# Side-chain replacements at a nanobody interface with BamD

## The starting design

The starting design was a 119-residue nanobody modelled against the bacterial outer membrane protein assembly factor BamD.

Target sequence: MWGRAHQDQQLPKDERHSQEQRKRFLKRMAPLLYAGLVGLSLLLTTLAAPQGNVSRGPLLDPRSPELERAARHDLEVARFYIKRKKWKAAEGRLQAIVRDHPAFSRIAEVYFLLGEVYRHTGRRDLAIELYSRVIEEFPTHEFAEQARERLRSMGASPTKGGA

Starting nanobody sequence: QVQLQESGGGLVQPGGSLRLSCAASGFTFSHFSMSWVRQAPGEGREWVSSISLNGADIYYADSVKGRFTIARDNVKNTLYLLMDSLKSDDTAVYYCARLFLVTGVLTSWGQGTQVTVSS

Folding the sequences together gives this model.
């Protein structure tokens, strides 16, 4: 018989102090989280991805020139917004690329720039996740080196070998 | 290579409790959000709960809110699901999964652990 008291002693302390923070986060992020999470079962069945070191999509189809042009356009717009410090506008464009163009040839740059947007808007956890994704998927890319430097400066260096 | 291993499932009576664990390796566990997902017999997978990389932000499906508690230990690289007041509707295979929070997409998942709630 598993007792509740033993389980409660292992819970993180922030579970008890963060209920108001959870409510505020849910209000700001809920539409994106619900939309993504509602579709999880269909996505899980289609994510039996092929084996690959740098796969951005499970189908391994050639990138169509039209899809590449569309994603490149959104990236150029996002870069323009970043230069002018229009962080919310850049975020929207970069998020659209991540959702609609996962095979985009410059997706490593998109992840890194979205991490920069989250870092500049105080969303440390999201930035860490994006930098770590660049490092994992594109370990020798120039943006992976920049992501490692960002993580180091944030006190969040990745651990070796993961165990 | 991302590896996720669930454990702690079993047979339990209605009203009972279980604690599921998920041991993570092959990635920097503290840098990723995590989720629990379940699949009941003959049904699609249902999202149960998610937790941010530092544990500050926690989300539950309405069907489990108030009964289940998600937690993580970033020193031990372990995700937990504490399940109380179990009902027959909670019978499912439970999967631990790495969540890409930006899109809400699960990018890796484990083999699952069976939870059976029956009289």
């Amino acid at each position: 018989m598993w007792g509740r008291a033993h389980q409660d002693q292992q819970l993180p302390k922030d579970e008890r102090h963060s209920q108001e923070q959870r409510k505020r986060f849910l209000k700001r992020m809920a539409p994106l989280l619900y939309a993504g999470l509602v579709g999880l079962s269909l996505l899980l069945t289609t994510l039996a991805a092929p084996q690959g070191n740098v796969s951005r999509g499970p189908l391994l189809d050639p990138r169509s020139p039209e899809l590449e042009r569309a994603a490149r356009h959104d990236l150029e717009v996002a870069r323009f917004y970043i230069k002018r410090k229009k962080w919310k506008a850049a975020e929207g464009r970069l998020q659209a690329i991540v959702r609609d163009h996962p095979a985009f040839s410059r997706i490593a740059e998109v992840y890194f720039l979205l991490g920069e947007v989250y870092r500049h808007t105080g969303r440390r956890d999201l930035a860490i996740e994006l930098y770590s994704r660049v490092i994992e998927e594109f370990p020798t890319h120039e943006f992976a080196e920049q992501a490692r430097e960002r993580l180091r400066s944030m006190g969040a260096s990745p651990t070796k070998g993961g165990a | 290579q991302v590896q996720l291993q669930e454990s702690g499932g079993g047979l339990v009576q209605p009203g009972g409790s279980l604690r599921l664990s998920c041991a993570a390796s092959g990635f920097t566990f503290s840098h990723f959000s995590m989720s629990w997902v379940r699949q009941a017999p003959g049904e699609g997978r249902e999202w149960v709960s998610s937790i941010s990389l530092n544990g500050a932000d926690i989300y539950y499906a309405d069907s489990v809110k108030g009964r289940f508690t998600i937690a993580r230990d970033n020193v031990k690289n372990t995700l937990y699901l504490l399940m109380d007041s179990l009902k027959s509707d909670d019978t499912a295979v439970y999967y631990c999964a790495r969540l890409f929070l930006v899109t809400g997409v699960l990018t890796s998942w484990g083999q699952g652990t069976q939870v059976t709630v029956s009289s």

Residues are numbered sequentially along each chain, not by an antibody scheme. The nanobody's binding loops converged on the target helix running from Asp125 to Glu136. CDR2 met Asp125, while CDR1 lay over Ile128 and Ser132 and reached the target loop around Pro158. In CDR3, Arg98 formed a salt bridge with the target's Glu136, and Phe100 rested between this helix and the target's Tyr111.

All structures were computed, and the effect of each replacement was judged from a prediction of the interface rather than measured. Each step was made from the best design so far and compared with it.

## CDR1 at Pro158 and CDR2 at Asp125

The first step, T28A, removed a CDR1 threonine that lay against the target's Pro158 and hydrogen-bonded to the backbone of Thr159. It was predicted to be harmless but brought no gain, and was not kept. Alanine only grazed the target's Pro158 and Gly161, suggesting that the hydrogen bond contributed little.

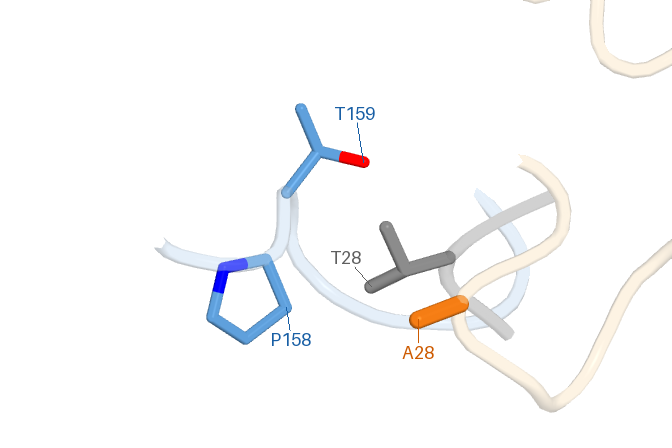
T28A beside Pro158 and Thr159, with the old side chain in gray, the new one in orange and target residues in blue. Throughout, dashed lines are the polar contacts of just the one model drawn; a bond that most other predictions lack is treated as absent in the text.

L53K placed lysine in CDR2, where leucine had rested on the target's Asp125. The replacement was predicted to be severely damaging and was discarded. No reliable pose emerged, so contacts could not explain why a positive charge fared so badly beside an aspartate.

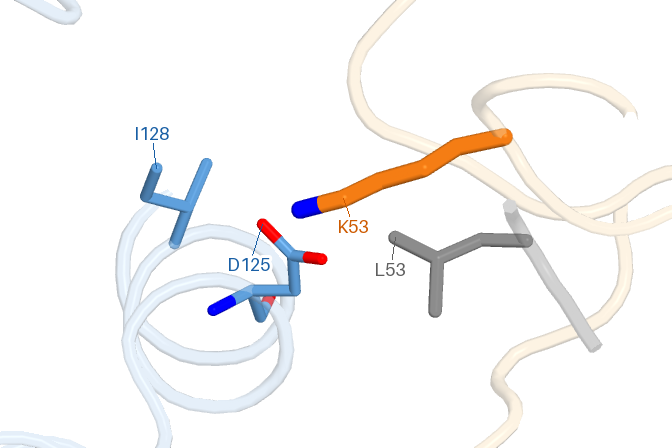
L53K with the target's Asp125 and Ile128.

N54S+A56R+L106F altered CDR2 and CDR3 together. Asn54 had hydrogen-bonded to the target's Asp125, the backbone of Ala56 had bonded to its Ser18, and Leu106 had brushed its Leu44. Predicted to be helpful, the combination became the best design so far. In a shifted pose, Ser54 kept the bond to Asp125, Arg56 grazed the target's Gln9, and Phe106 had no consistent partner. The gain could not be assigned to any one replacement.

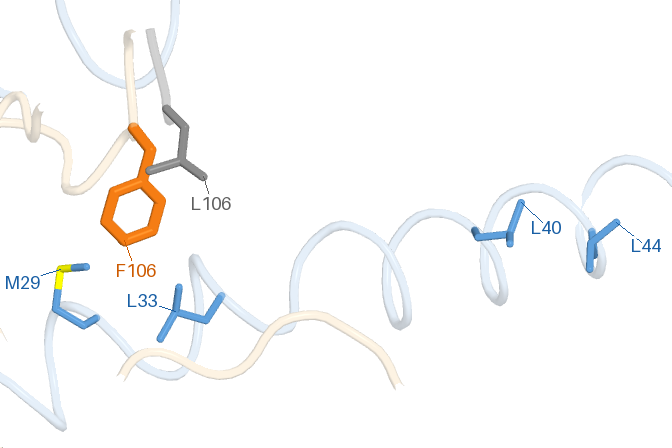
L106F with the target's Met29, Leu33, Leu40 and Leu44.

L53S shortened the CDR2 leucine, which now lay across the target's Asp125, Ile128 and Glu129. This step was predicted to be advantageous and was carried forward. Ser53 hydrogen-bonded to Asp125, and the backbone of the binder's Ser54 gained a bond to the same residue. A small hydroxyl probably suited the carboxylate better than a hydrocarbon did, and let the loop settle around it.

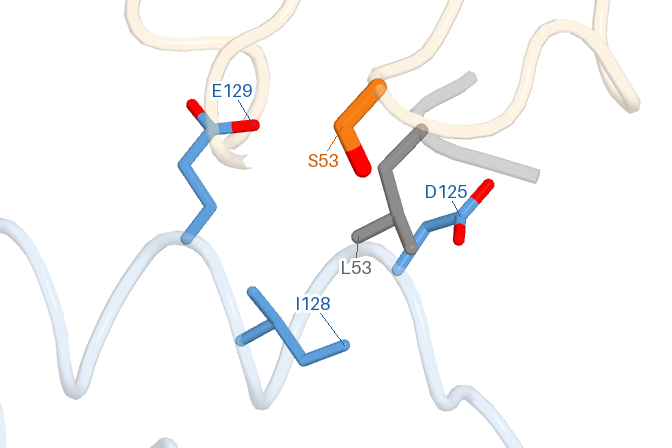
L53S with the target's Asp125, Ile128 and Glu129.

## CDR1 along the helix and the adjoining loop

In G26N+H31I+L99Y, Gly26 and Leu99 had made only glancing contact with the target's Ala163 and Glu129, respectively. The binder's His31 had nestled among the target's Ile128, Ser132, Leu151, Ala156 and Pro158, hydrogen-bonding to Ser132 and the Ala156 backbone. The set was predicted to be very harmful and was dropped. It could not be placed on the target with confidence. Isoleucine cannot reproduce histidine's side-chain hydrogen bonds, a plausible cause, although the other replacements may have contributed.

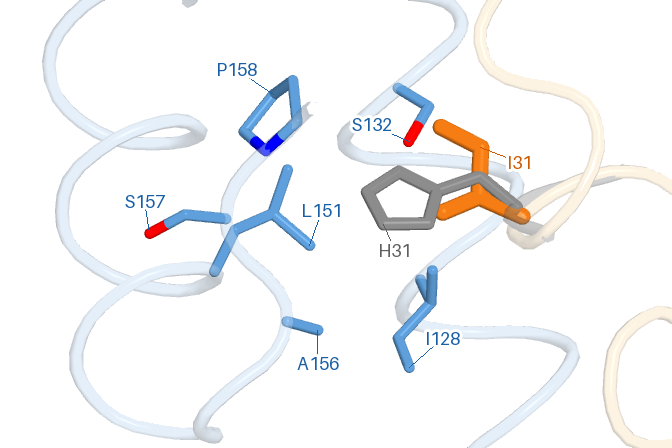
H31I, laid onto the earlier design's pose, among the target's Ile128, Ser132, Leu151, Ala156 and Pro158.

F32L exchanged the CDR1 ring that rested on the target's Ser132 for a branched side chain. The prediction marked it as harmful, so Phe32 stayed. Leucine merely brushed the target's Glu129, and new contacts elsewhere did not compensate. It probably covered the helix surface less well than the flat ring.

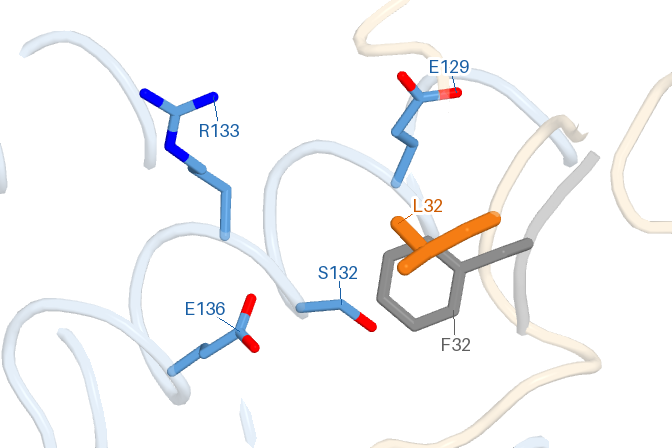
F32L with the target's Glu129, Ser132, Arg133 and Glu136.

T28F enlarged the CDR1 threonine, which by then only leaned on the target's Pro158. It was predicted to be tolerated, without benefit, and was not adopted. The ring lay against the target's Pro158 and Gly162. Since alanine had also been neutral, size seemed to matter little here.

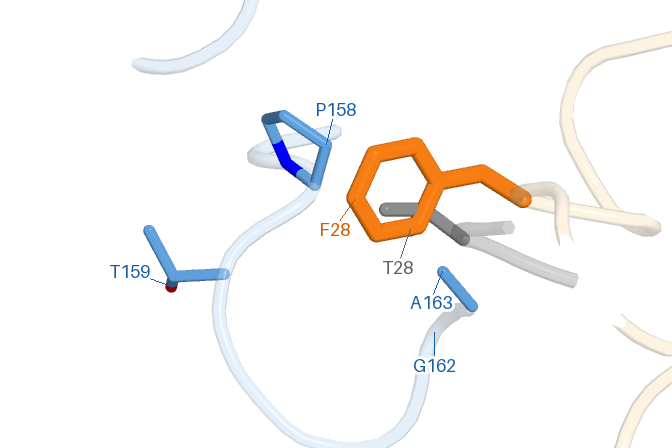
T28F with the target's Pro158, Thr159, Gly162 and Ala163.

## The CDR3 ring and the interface margins

F100R put a charged side chain where the CDR3 phenylalanine had sat among the target's Tyr111, Glu129, Leu130 and Arg133. It was predicted to be highly damaging and was rejected. Arginine only skimmed the target's Arg133 and Glu137, and the backbone of the binder's Leu101 lost its hydrogen bond to Glu129. The likely cost was lost hydrophobic packing, perhaps compounded by repulsion from Arg133.

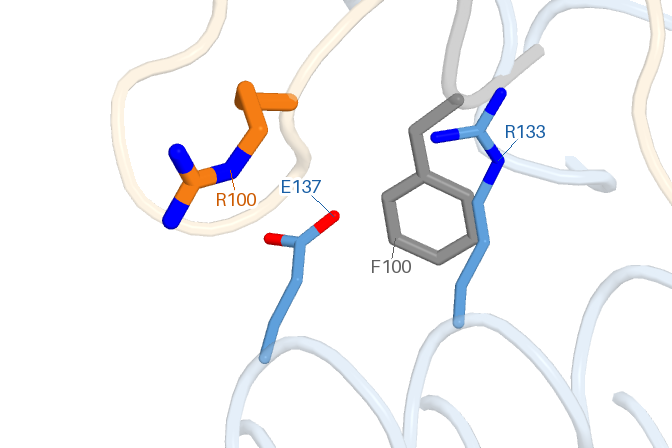
F100R near the target's Arg133 and Glu137, with the old binder laid onto the new pose.

Y59F removed the hydroxyl from a CDR2 tyrosine that scarcely reached the target's Arg4. The change was predicted to be harmless, and the best design so far stood. Phe59 met the target's Met29 and Leu32 in a different pose, apparently with no net advantage from these nonpolar contacts.

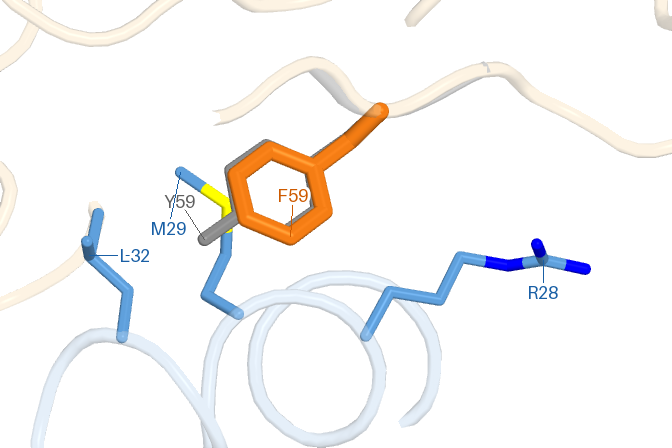
Y59F near the target's Arg28, Met29 and Leu32, with the old binder laid onto the new pose.

Y59E+F100T+T103Q replaced that tyrosine, the well-packed Phe100, and a CDR3 threonine that grazed the target's Val98. Together they were predicted to be harmful, and none was retained. The nanobody sat differently: Glu59 had no stable contact, Thr100 brushed the target's Arg133, and Gln103 still grazed Val98. Loss of the Phe100 ring was a likely contributor, though this step did not isolate it.

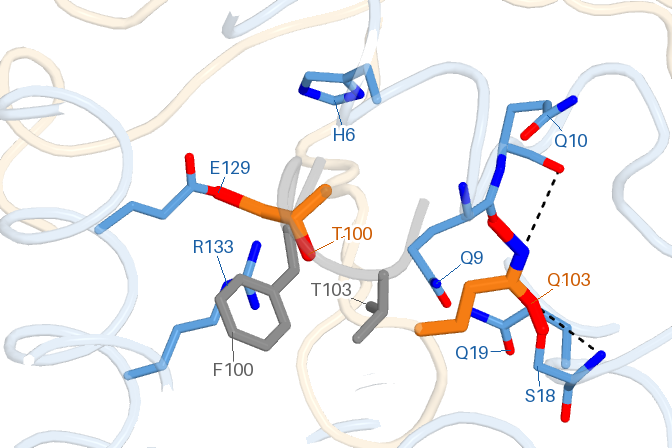
F100T+T103Q with target residues including Glu129 and Arg133, the old binder laid onto the new pose.

F27L changed a CDR1 residue that lightly touched the target's Glu136. It was predicted to be damaging and was set aside. Leucine made faint contacts with the target's Thr159, Lys160 and Gly161. The contacts did not explain the loss, but the ring may have helped to shape CDR1.

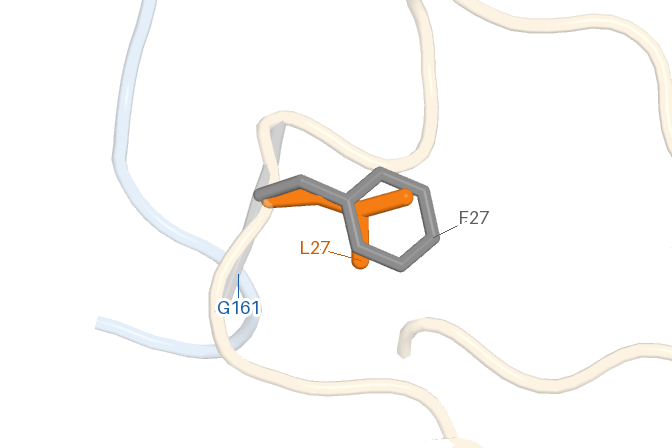
F27L near the target's Gly161, with the old binder laid onto the new pose.

## The acidic face at Asp125 and Glu129

L101S replaced a CDR3 leucine that lay on the target's Leu126 while its backbone bonded to Glu129. The step was predicted to be helpful and gave the new best design so far. Serine preserved the backbone bond and added one from its hydroxyl to Glu129. The pose shifted, bringing the binder's Phe100 and Val102 against the target's Val98, while its Ser33 lost a bond to Glu129. As at position 53, a small hydrogen-bond donor appeared to suit a carboxylate.

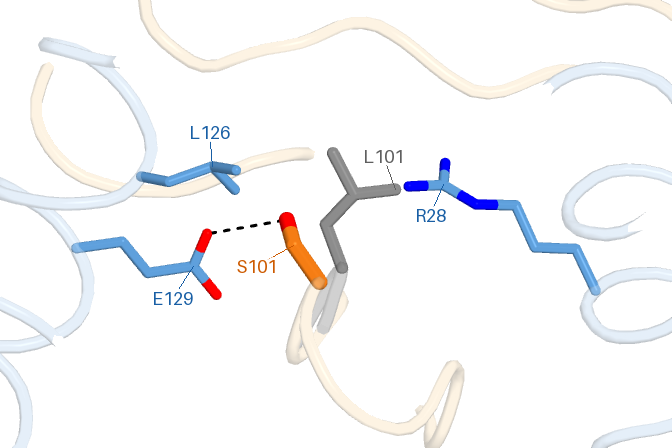
L101S near the target's Arg28, Leu126 and Glu129, with the old binder laid onto the new pose.

G26F+F32M+S53R came next. Gly26 had skirted the target's Gly161 and Gly162, Phe32 had covered its Glu129, Ser132 and Glu136, and Ser53 had bonded to its Asp125. This combination was predicted to be harmful and was not kept. Phe26 reached the target's Ala163, while Met32 retained only the Ser132 contact. Arg53 formed a salt bridge with Asp125 but approached the target's like-charged Arg124, and the binder's Ser52 and Ser54 backbone lost their bonds to Asp125. Either thinner packing or the disturbed bonds could have been responsible.

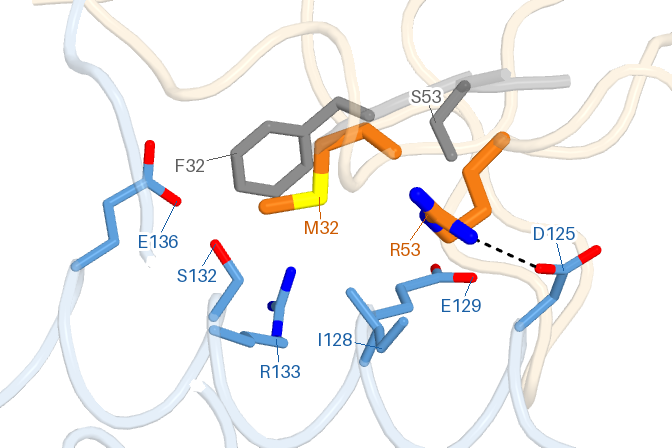
F32M+S53R with the target's Asp125, Ile128, Glu129, Ser132, Arg133 and Glu136.

S53K changed only the serine bonded to the target's Asp125. It was predicted to be strongly damaging, and serine remained. Lysine lay against the target's Ile128 and formed a salt bridge with Asp125, yet the bonds from the binder's Ser52 and Ser54 backbone again disappeared. Given the earlier lysine, leucine and arginine variants, the position seemed to favor a compact polar residue over a long one, even of complementary charge.

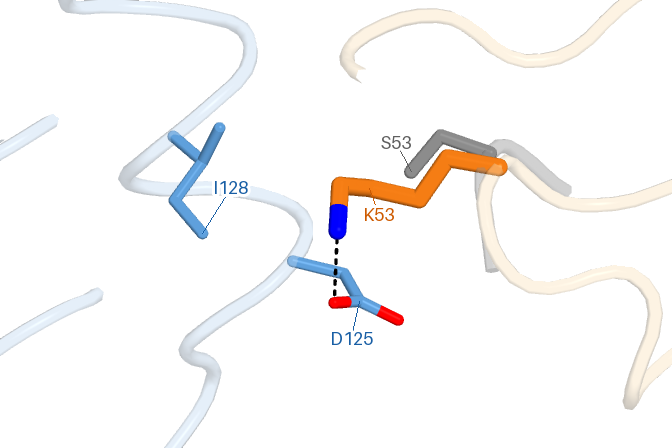
S53K with the target's Asp125 and Ile128.

## The surfaces around Val98 and Ile128

V102Y introduced tyrosine where the CDR3 valine had fitted against the target's Val98 and Leu114. Predicted to be very harmful, it was abandoned. Tyrosine kept those partners and added the target's Gln95 and Tyr118, but in a different pose. Its bulk was probably incompatible with the earlier arrangement.

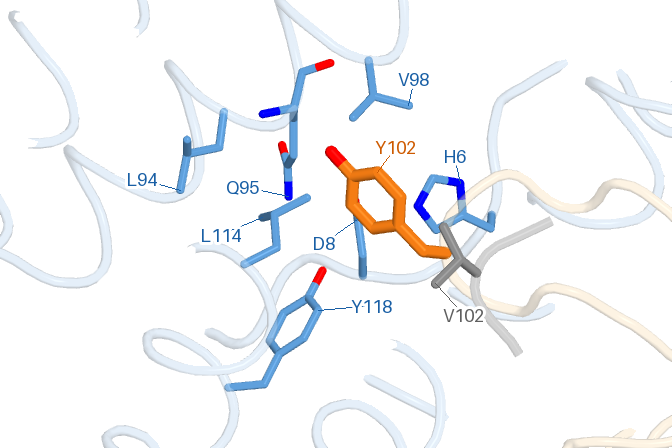
V102Y with target residues including Gln95, Val98, Leu114 and Tyr118.

H31K+S53L+R56A replaced the histidine bonded to the target's Ser132 and Ala156, the serine bonded to its Asp125, and an arginine that just reached Asp125. The step was predicted to be severely harmful and was not carried forward. No dependable pose resulted. Leucine had already ranked below serine at position 53, and lysine may have fitted the histidine's niche poorly, but their shares could not be separated.

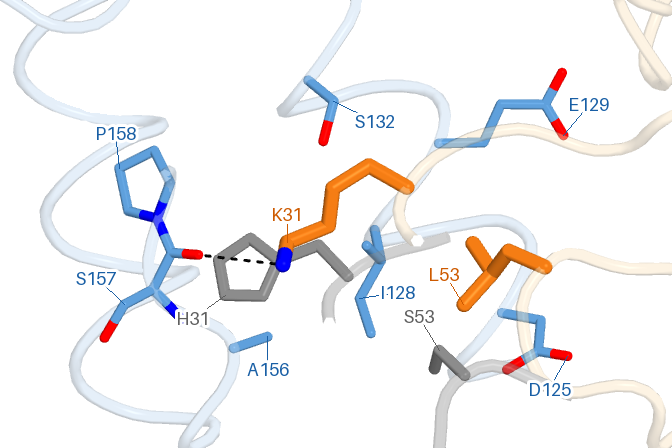
H31K+S53L with target residues including Asp125, Ile128, Ser132, Ala156 and Pro158.

## What the predictions favor against BamD

The best design overall carried L53S+N54S+A56R+L101S+L106F. It ranked far above the start and had a confidently predicted interface.

Its sequence: QVQLQESGGGLVQPGGSLRLSCAASGFTFSHFSMSWVRQAPGEGREWVSSISSSGRDIYYADSVKGRFTIARDNVKNTLYLLMDSLKSDDTAVYYCARLFSVTGVFTSWGQGTQVTVSS

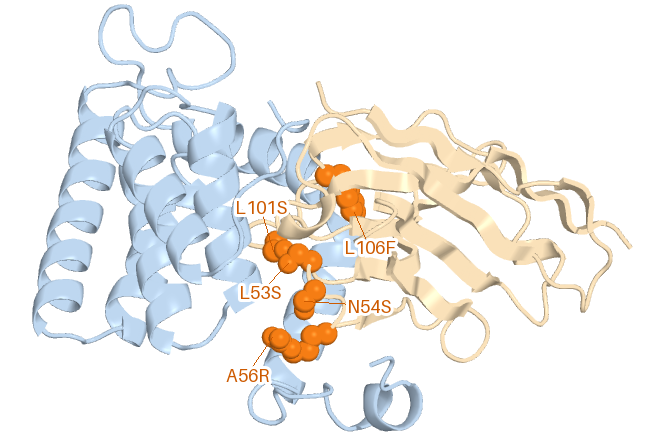
The final complex, with the target in pale blue, the binder in pale orange and side chains that differ from the start as orange spheres.

The predictions favored small hydrogen-bond donors against the target's acidic face: serines at binder positions 52, 53 and 54 around Asp125, and at 101 beside Glu129. Single replacements supported this at 53 and 101. Nearby, they favored an aromatic ring at binder position 100, against the target's Val98, Tyr111, Leu130 and Arg133, and a compact hydrophobic residue at 102.

In CDR1, phenylalanine was preferred to leucine at 27 and 32. His31 combined packing with hydrogen bonds and appeared worth preserving, although it was never replaced alone. The binder's Arg98 kept its salt bridge to the target's Glu136 but was not varied. Position 28 accepted both alanine and phenylalanine, and position 59 could lose its hydroxyl.

The predictions argued against long cationic side chains at binder position 53, arginine at 100 and a bulky ring at 102. An added salt bridge or broader contact was no advantage when it came with lost hydrogen bonds around Asp125 or a different pose.